The target is a Toprim domain-containing protein, and the binder is a 68-residue miniprotein.

Target sequence: MKEFKISDLLTVKLEDNKTIIYINDVKIIQCKYLLLNELSFDSETKEFLIEKLSIDTQSKNLNHSLELIDENDIPPEVEFWAHSSNLQAWYEHEYNTQLLHSNLAFPLLRKLTQAGDKIAKQVFKKEIINRFRDGNLNVMTFLIIEGYLDELSIEESDDLYQELDFEIYKKLQKRLRESEKREVFII

Starting binder sequence: QRYLQINFPGIIAPELADRGLEAAEEIKNEKLREKLKSALRARKEEVSSEEYKKDFRGEIVTLRVELQ

Folding the sequences together gives this model.
């Protein structure tokens, strides 16, 4: 099957052995493997942990595989199916961005919101606020530079900035000034 | 560290599981193929039960496989 329709607005297609996401029939992004590149190490269990996310339902891991799998063992059709499954789960859980890496989830939420998805709009604003409140400077800088805070009302934005610890505020302002000065070196 | 992560949805999981089982036959690595097929069959059975349909529809079940 070359296509999997997740909702009226969100479709995944397999084109030229590549998994492509479409929103409102517009090509948005080519999926690569949905990879978890960041795991914390638990010295007690000798395992890598993924930060647990609170959703209305519990996430259950079937198992952690210690077997090393060659990336070439994954056919394009299996990759397409896996992305379709992941995006369907994400849709079913009201676009919880903890189920997708922010680099993929936020662009999709933005486009879904622009296309009129009311659930995406609600979640997008809430997730922007929650991620900013987490206090990770890389994420906060990303949200500001990419214009994601523009989705918030003036009141909501003011509330977020007023909550900032002074040390975090200073570090954030320094990063924003450095980004402004170094436009040519990005990407 | 890279992982292949597959989240199994609940609402349409039986139909998606069938497509996954078909796609899994294309996997040459026997260990990966059988692990994926086993997980898909278990999930399909779980979400098809009347007990699951009554009590819980939003549960995510996740399979992770470490990549070289």
């Amino acid at each position: 099957m070359k296509e999997f329709k997740i909702s009226d607005l969100l479709t995944v297609k397999l084109e030229d052995n590549k998994t492509i996401i479409y929103i409102n029939d517009v090509k948005i992004i080519q999926c690569k493997y949905l990879l978890l590149n960041e795991l914390s190490f638990d010295s007690e269990t000798k395992e890598f942990l993924i930060e647990k996310l609170s959703i209305d339902t519990q996430s259950k891991n079937l198992n952690h595989s210690l077997e090393l799998i060659d990336e070439n063992d994954i056919p394009p059709e299996v990759e397409f199916w896996a992305h379709s499954s992941n995006l369907q789960a994400w849709y079913e859980h009201e676009y919880n961005t903890q189920l997708l890496h922010s680099n993929l989830a936020f662009p999709l939420l933005r486009k879904l919101t622009q296309a009129g998805d009311k659930i995406a709009k609600q979640v997008f604003k809430k997730e922007i606020i929650n991620r900013f409140r987490d206090g990770n400077l890389n994420v906060m800088t990303f949200l500001i530079i990419e214009g994601y805070l523009d989705e918030l009302s003036i009141e909501e934005s003011d509330d977020l900035y007023q909550e900032l610890d002074f040390e975090i505020y200073k570090k954030l302002q320094k990063r924003l000034r450095e980004s402004e000065k170094r436009e040519v070196f990005i990407i | 560290q890279r992982y292949l992560q597959i989240n199994f949805p609940g609402i349409i999981a039986p139909e998606l599981a069938d497509r996954g089982l078909e796609a899994a036959e294309e996997i040459k690595n026997e260990k990966l193929r059988e692990k994926l097929k086993s997980a898909l069959r278990a999930r399909k059975e779980e979400v098809s039960s009347e007990e699951y349909k009554k009590d819980f529809r939003g549960e995510i079940v996740t399979l992770r496989v470490e990549l070289q």

Every structure described here is a computed model, and every verdict on binding is a prediction drawn from a score of the modelled interface, not a measurement.

## Step 1: L32F

The first replacement was in the binder's second helix, where L32 only grazed the target's loop residues D73 and I74. L32F scored above the starting design and became the baseline. F32 now lay firmly against both D73 and I74. The likely reason is size: the larger aromatic side chain offers more nonpolar surface to I74 than leucine did.

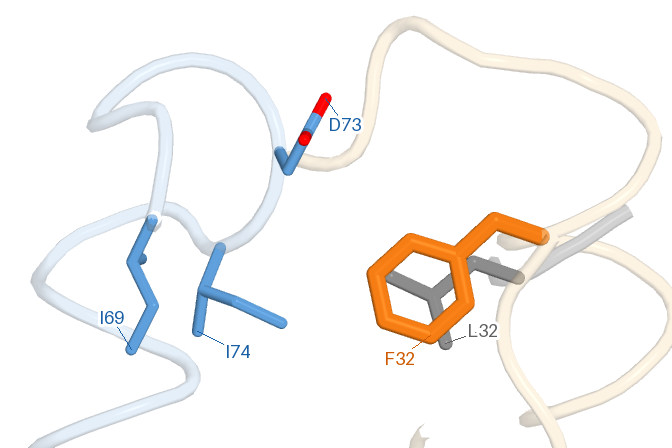
Close-up of L32F, with the old side chain in gray, the new one in orange and the target's I69, D73 and I74 in blue. Here and below, any dashes link polar atoms that lie close in one sampled model; the discussion ignores those that don't recur across predictions.

## Step 2: F32M

The same binder position was changed again, this time from the phenylalanine that rested on the target's D73 and I74. By the score, F32M was far inferior, and the baseline kept F32. M32 made only light contact with the same two residues. Methionine is nonpolar too, but it has no ring, so it probably covers this patch less well.

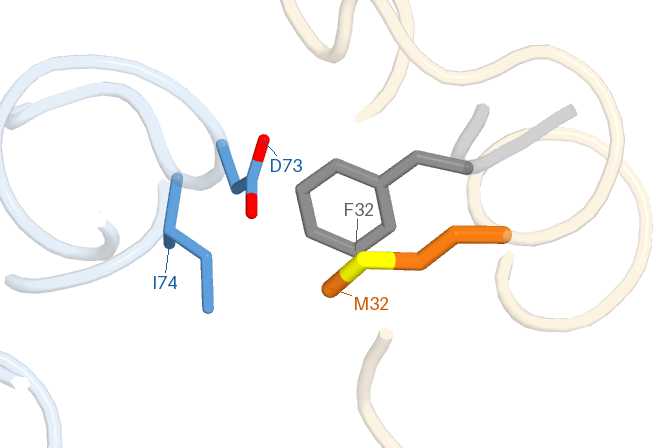
Close-up of F32M with the target's D73 and I74.

## Step 3: E26L

E26 sits on the binder's first helix. It packed against the target's P75 and E77, the latter carrying the same negative charge. E26L brought a large predicted loss, so E26 stayed. Removing a like-charge pairing might have been expected to help, but the model did not settle on a dependable placement for the variant. The contacts therefore cannot explain the drop.

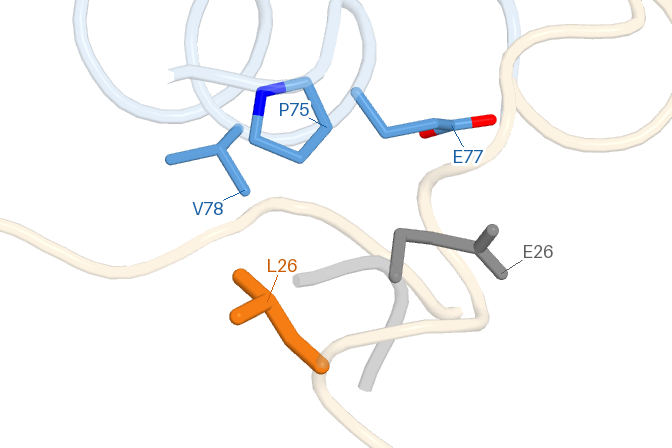
Close-up of E26L, laid onto the earlier design's pose, with the target's P75, E77 and V78.

## Step 4: R2D + N7V

Two replacements fell in the binder's first strand. R2 lightly touched the target's L36, N37, S65 and I69, while the backbone of N7 hydrogen-bonded to S85 and N86. The pair scored far below the baseline, which was left unchanged. No trustworthy arrangement emerged for either new residue. R2D reverses a charge and N7V removes a polar side chain, but the test cannot say which mattered.

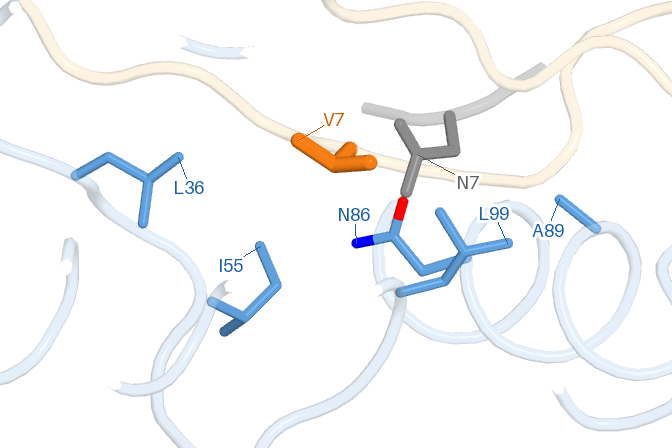
Close-up of N7V, laid onto the earlier design's pose, with the target's L36, I55, N86, A89 and L99.

## Step 5: F32I

Position 32 on the binder's second helix came up once more, with F32 still packed on the target's D73 and I74. The modelled interaction got weaker with F32I, and F32 was retained. I32 held no steady contact with the target, and the binder's L16 moved its packing from W81 to Q88. Isoleucine is smaller than phenylalanine and lacks its flat ring, which probably leaves the D73/I74 patch uncovered.

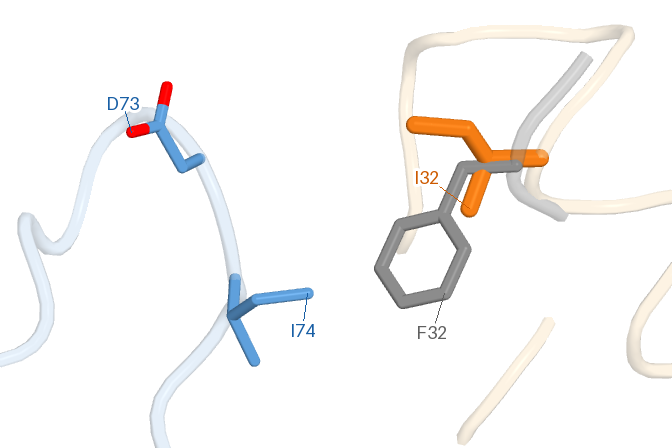
Close-up of F32I with the target's D73 and I74.

## Step 6: P9K + G20M

P9, in a binder loop, packed on the target's S85, Q88 and A89. G20, on the first helix, came only lightly against W81. Changing both together gave a far lower score, and neither replacement was carried forward. The model offered no reliable position for K9 or M20. Lysine puts a charge where a compact nonpolar residue had been, yet the loss cannot be divided between the two changes.

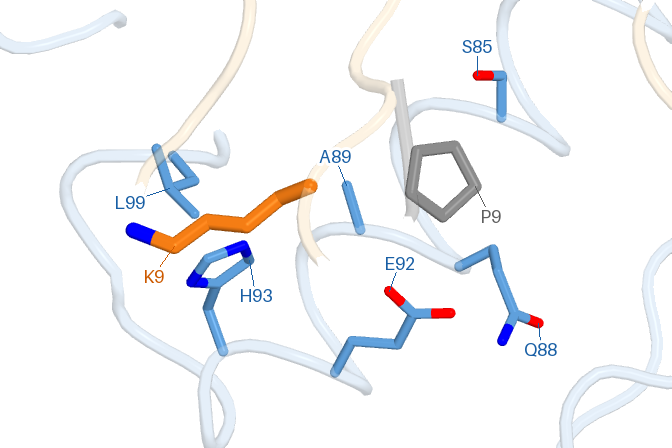
Close-up of P9K, laid onto the earlier design's pose, with the target's S85, Q88, A89, E92, H93 and L99.

## Step 7: I27F + E59I

Both positions lie in binder loops. I27 packed on the target's P75 and V78, and E59 lightly met H93. This combination was much inferior by the score, so the baseline stood. Neither F27 nor I59 could be placed with confidence, and the contacts give no reason for the result. A bulkier nonpolar residue at 27 was, at the least, no remedy in this pairing.

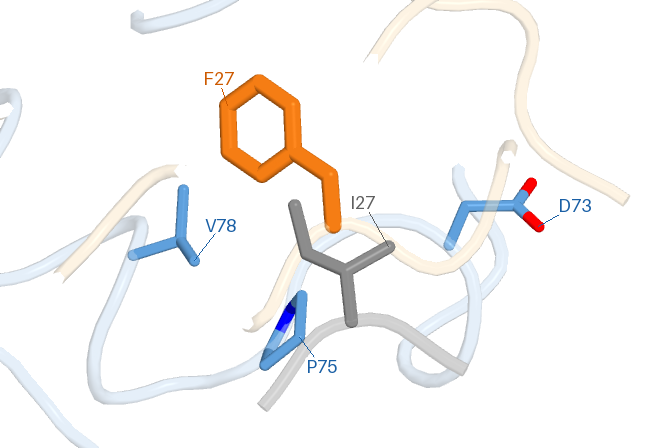
Close-up of I27F, laid onto the earlier design's pose, with the target's D73, P75 and V78.

## Step 8: I6Q + R64N

I6, in the binder's first strand, packed on the target's W81 and A82. R64, in its second strand, made slight contact with E51. A steep predicted loss followed, and both original residues were kept. The predicted complex was too uncertain to show new contacts. Glutamine's polar side chain suits a nonpolar contact with W81 and A82 less well than isoleucine, which may have contributed, but R64N changed at the same time.

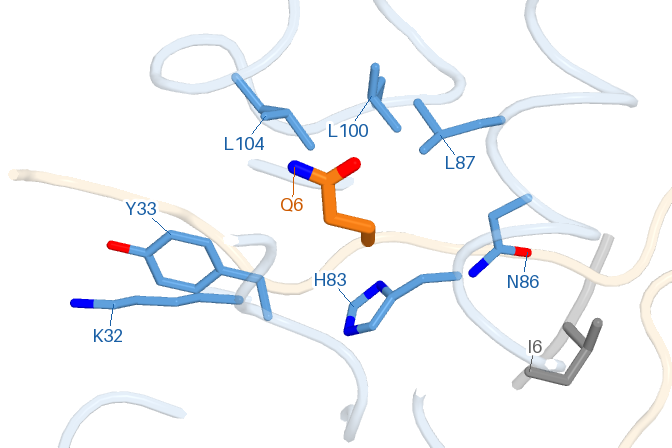
Close-up of I6Q, laid onto the earlier design's pose, with the target's K32, Y33, H83, N86, L87, L100 and L104.

## Step 9: Q5N + P9S

Q5, in the binder's first strand, lightly touched the target's L34, Q58 and N86. P9 again packed on S85, Q88 and A89. The double change scored far below the baseline and was dropped. Neither N5 nor S9 had a dependable modelled position. Both new side chains are smaller than the old ones, so lost coverage is possible, but the source of the drop remains unresolved.

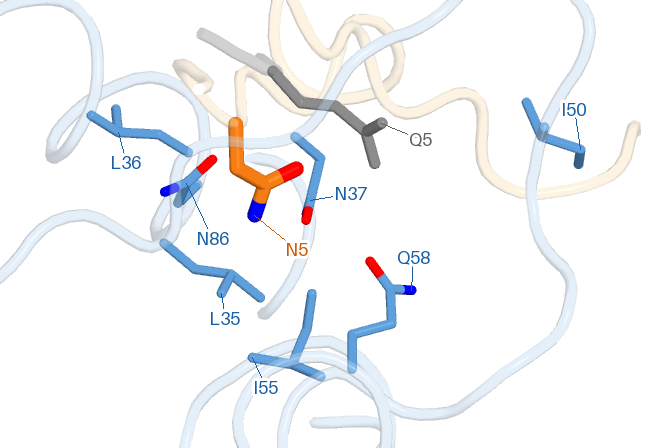
Close-up of Q5N with the target's L35, L36, N37, I50, I55, Q58 and N86.

## Step 10: I12R

I12, in a binder loop, packed on the target's F4 and Q88. I12R was superior by the score, and the baseline now carried R12 alongside F32. R12 kept the packing on F4 and Q88. Its side chain also hydrogen-bonded to Q88 and to the backbone of K5, while its own backbone bonded to E92. The binder shifted in the model, and L16 lost its packing on W81. Arginine probably suits this mixed patch because it is long enough to pack and polar enough to hydrogen-bond.

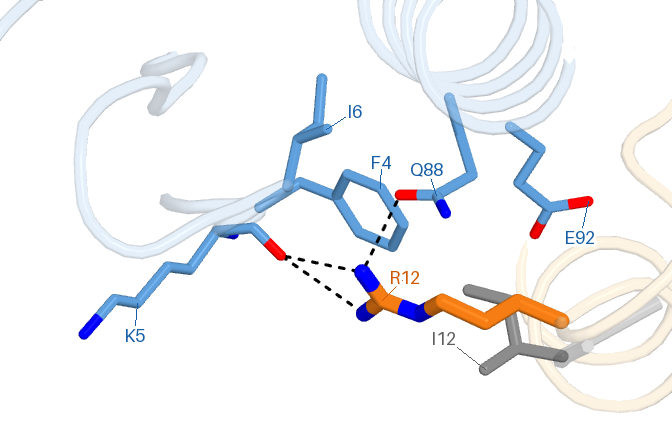
Close-up of I12R with the target's F4, K5, I6, Q88 and E92.

## Step 11: N7S

N7, in the binder's first strand, used its backbone to hydrogen-bond to the target's S85 and N86. N7S scored level with the baseline, which kept N7. S7 preserved those backbone bonds and also packed on N86. Nearby, the binder's Q5 gained contacts with L35 and Q58, while A23 lost its packing on E77. Since the key bonds come from the backbone, a small polar side chain could plausibly be exchanged for another at little cost.

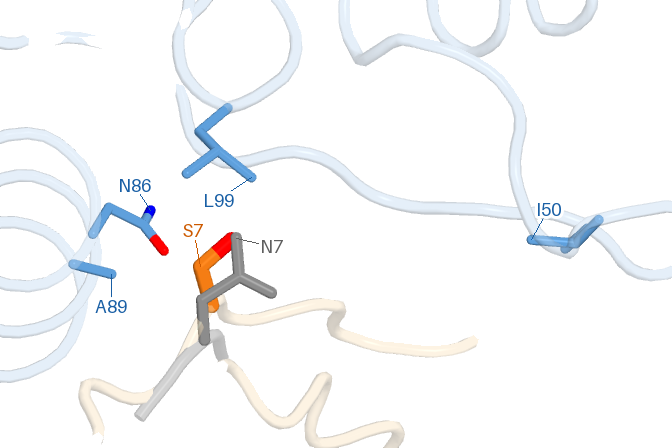
Close-up of N7S with the target's I50, N86, A89 and L99.

## Step 12: R64N

R64, in the binder's second strand, had no steady contact with the target in this baseline. Replacing it alone left the score essentially unchanged, and R64 remained. N64 packed on the target's L39. Elsewhere, the binder's L4 packed on L36, Q5 formed a backbone pairing with L35, and R19 hydrogen-bonded to the backbone of E3. None of this produced a predicted gain. The result makes I6Q the likelier culprit in step 8, although the baseline had changed since then.

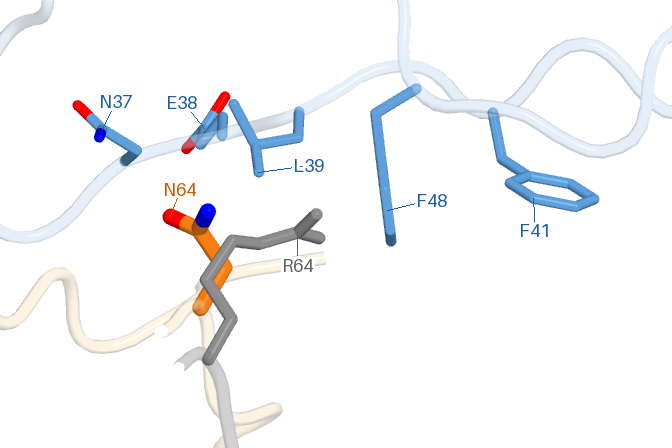
Close-up of R64N with the target's N37, E38, L39, F41 and F48.

## Step 13: G20V

G20, on the binder's first helix, only lightly met the target's W81. G20V made no real difference to the score, so glycine stayed. V20 packed on W81, joined there by the binder's L16 and R19, and Q5 gained a backbone bond to N86. Against that, I6 left W81, and the backbone bonds from R12 to E92 and from L16 to W81 disappeared. These gains and losses may have offset one another.

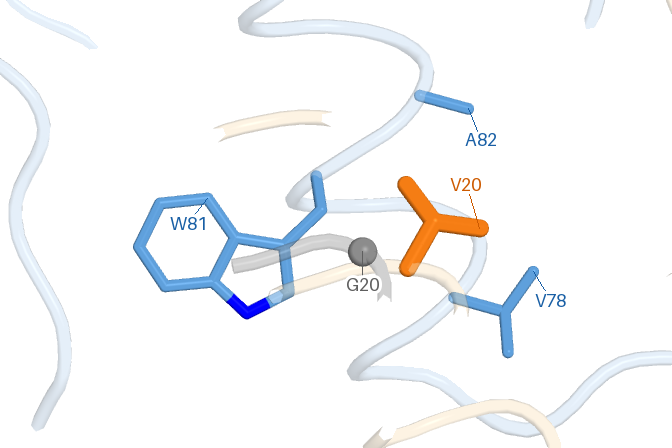
Close-up of G20V with the target's V78, W81 and A82.

## Step 14: Y3H

Y3, in the binder's first strand, packed on the target's E38. With Y3H the modelled interaction became far weaker, and Y3 was kept. H3 merely brushed the target's L36, and the binder's own L36 lost its packing on W81. Histidine's ring is smaller and more polar than tyrosine's, so it probably covers less of this surface.

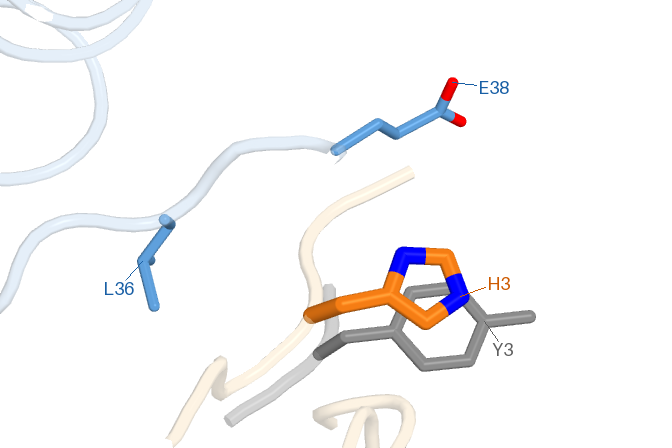
Close-up of Y3H with the target's L36 and E38.

## Step 15: I60V

I60, in a binder loop, packed on the target's H93 and L99. I60V matched the baseline within the score's resolution and was not adopted. V60 packed on the same two residues, even though the binder's overall placement shifted. Valine is only slightly smaller than isoleucine and just as nonpolar, which fits the flat result.

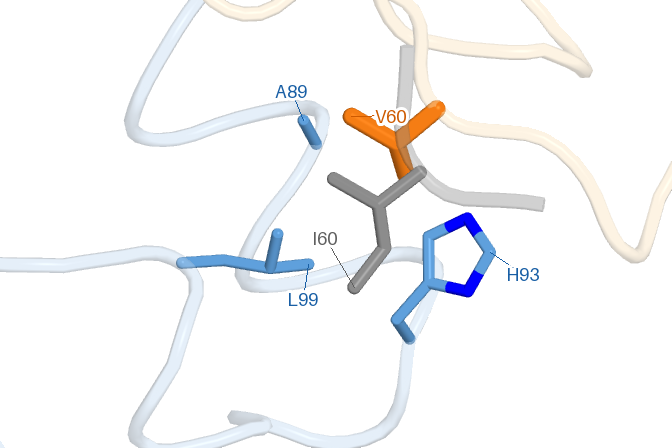
Close-up of I60V, with the old binder laid onto the new pose, and the target's A89, H93 and L99.

## Step 16: G20L + R57K

G20 still lay lightly against the target's W81, and R57, in a binder loop, had slight contact with E92 and H93. Together the replacements brought a predicted gain, and both entered the baseline. L20 packed on W81 and A82, while K57 kept the same light contacts as R57. The binder shifted: Y3 gained a backbone pairing with the target's L36, Q5 a backbone bond to N86, and L16 packing on W81. I6 lost W81, and R12 lost its packing on Q88 and its backbone bond to E92. Leucine's added nonpolar surface is a plausible source of the gain, but R57K was never tested alone.

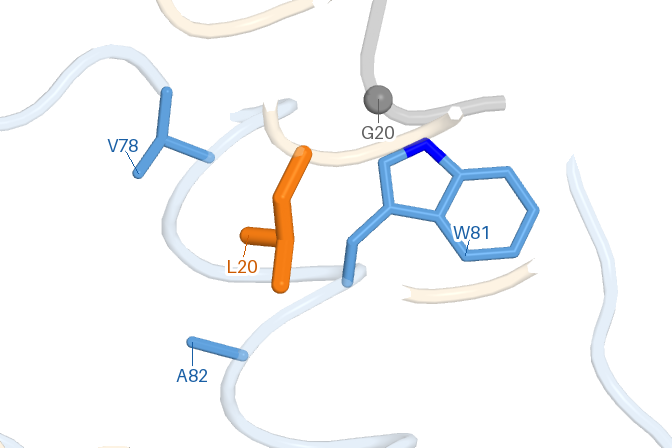
Close-up of G20L with the target's V78, W81 and A82.

## Step 17: I11A + E66K

I11, in a binder loop, packed on the target's E92 and hydrogen-bonded to it through its backbone. E66, in the second strand, had no steady contact. The pair scored about even with the baseline and was not adopted. A11 lost its hold on E92, and K66 touched nothing steadily. R12 regained packing on Q88, while L67 left I74. The contact from I11 may therefore matter little, unless E66K masked a cost.

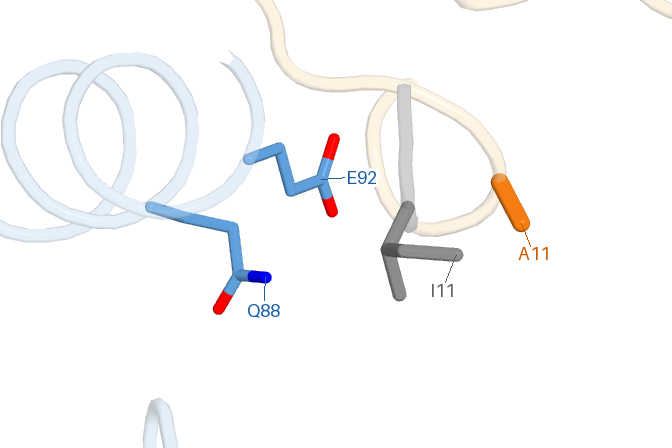
Close-up of I11A with the target's Q88 and E92.

## The final design

The best design overall was the one from step 16, carrying L32F, I12R, G20L and R57K. It scored far above the starting design, with a confidently modelled interface.

Final binder sequence: QRYLQINFPGIRAPELADRLLEAAEEIKNEKFREKLKSALRARKEEVSSEEYKKDFKGEIVTLRVELQ

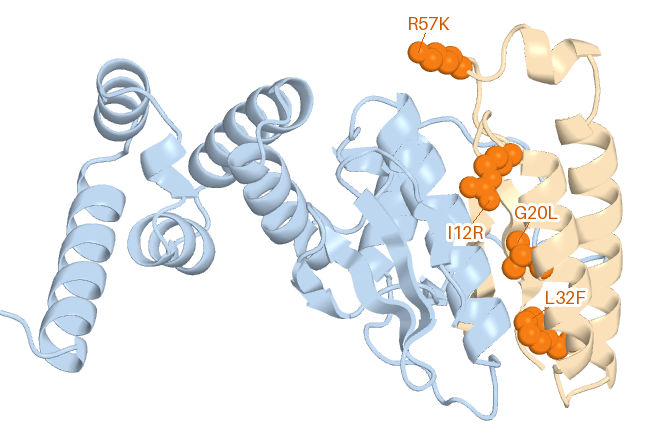
The whole final complex, with the target in pale blue, the binder in pale orange and the side chains that differ from the start as orange spheres.

## What this target wants from a binder

The predictions favor an aromatic side chain at binder position 32, against the target's D73 and I74: phenylalanine outscored leucine, isoleucine and methionine. At position 12, they favor arginine over isoleucine beside F4, K5 and Q88. Around W81 and A82, leucine at position 20 is the promising choice, although its gain came together with R57K, and valine there changed nothing.

Along the first strand, tyrosine at position 3 is worth keeping, since histidine cost a great deal. Position 7 accepts asparagine or serine while its backbone bonds to S85 and N86. A nonpolar residue seems best at position 6, though glutamine was tried only in a pair. Position 60 needs a nonpolar side chain against H93 and L99, and isoleucine and valine serve equally well.

Glutamate at position 26 should stay, despite its closeness to E77. Proline at position 9 also looks worth keeping, because both pairs that replaced it did badly, though neither isolates its role. Above all, the predictions warn against trading the ring at 32 for a flexible or branched chain, and against assuming that an extra contact will raise the score.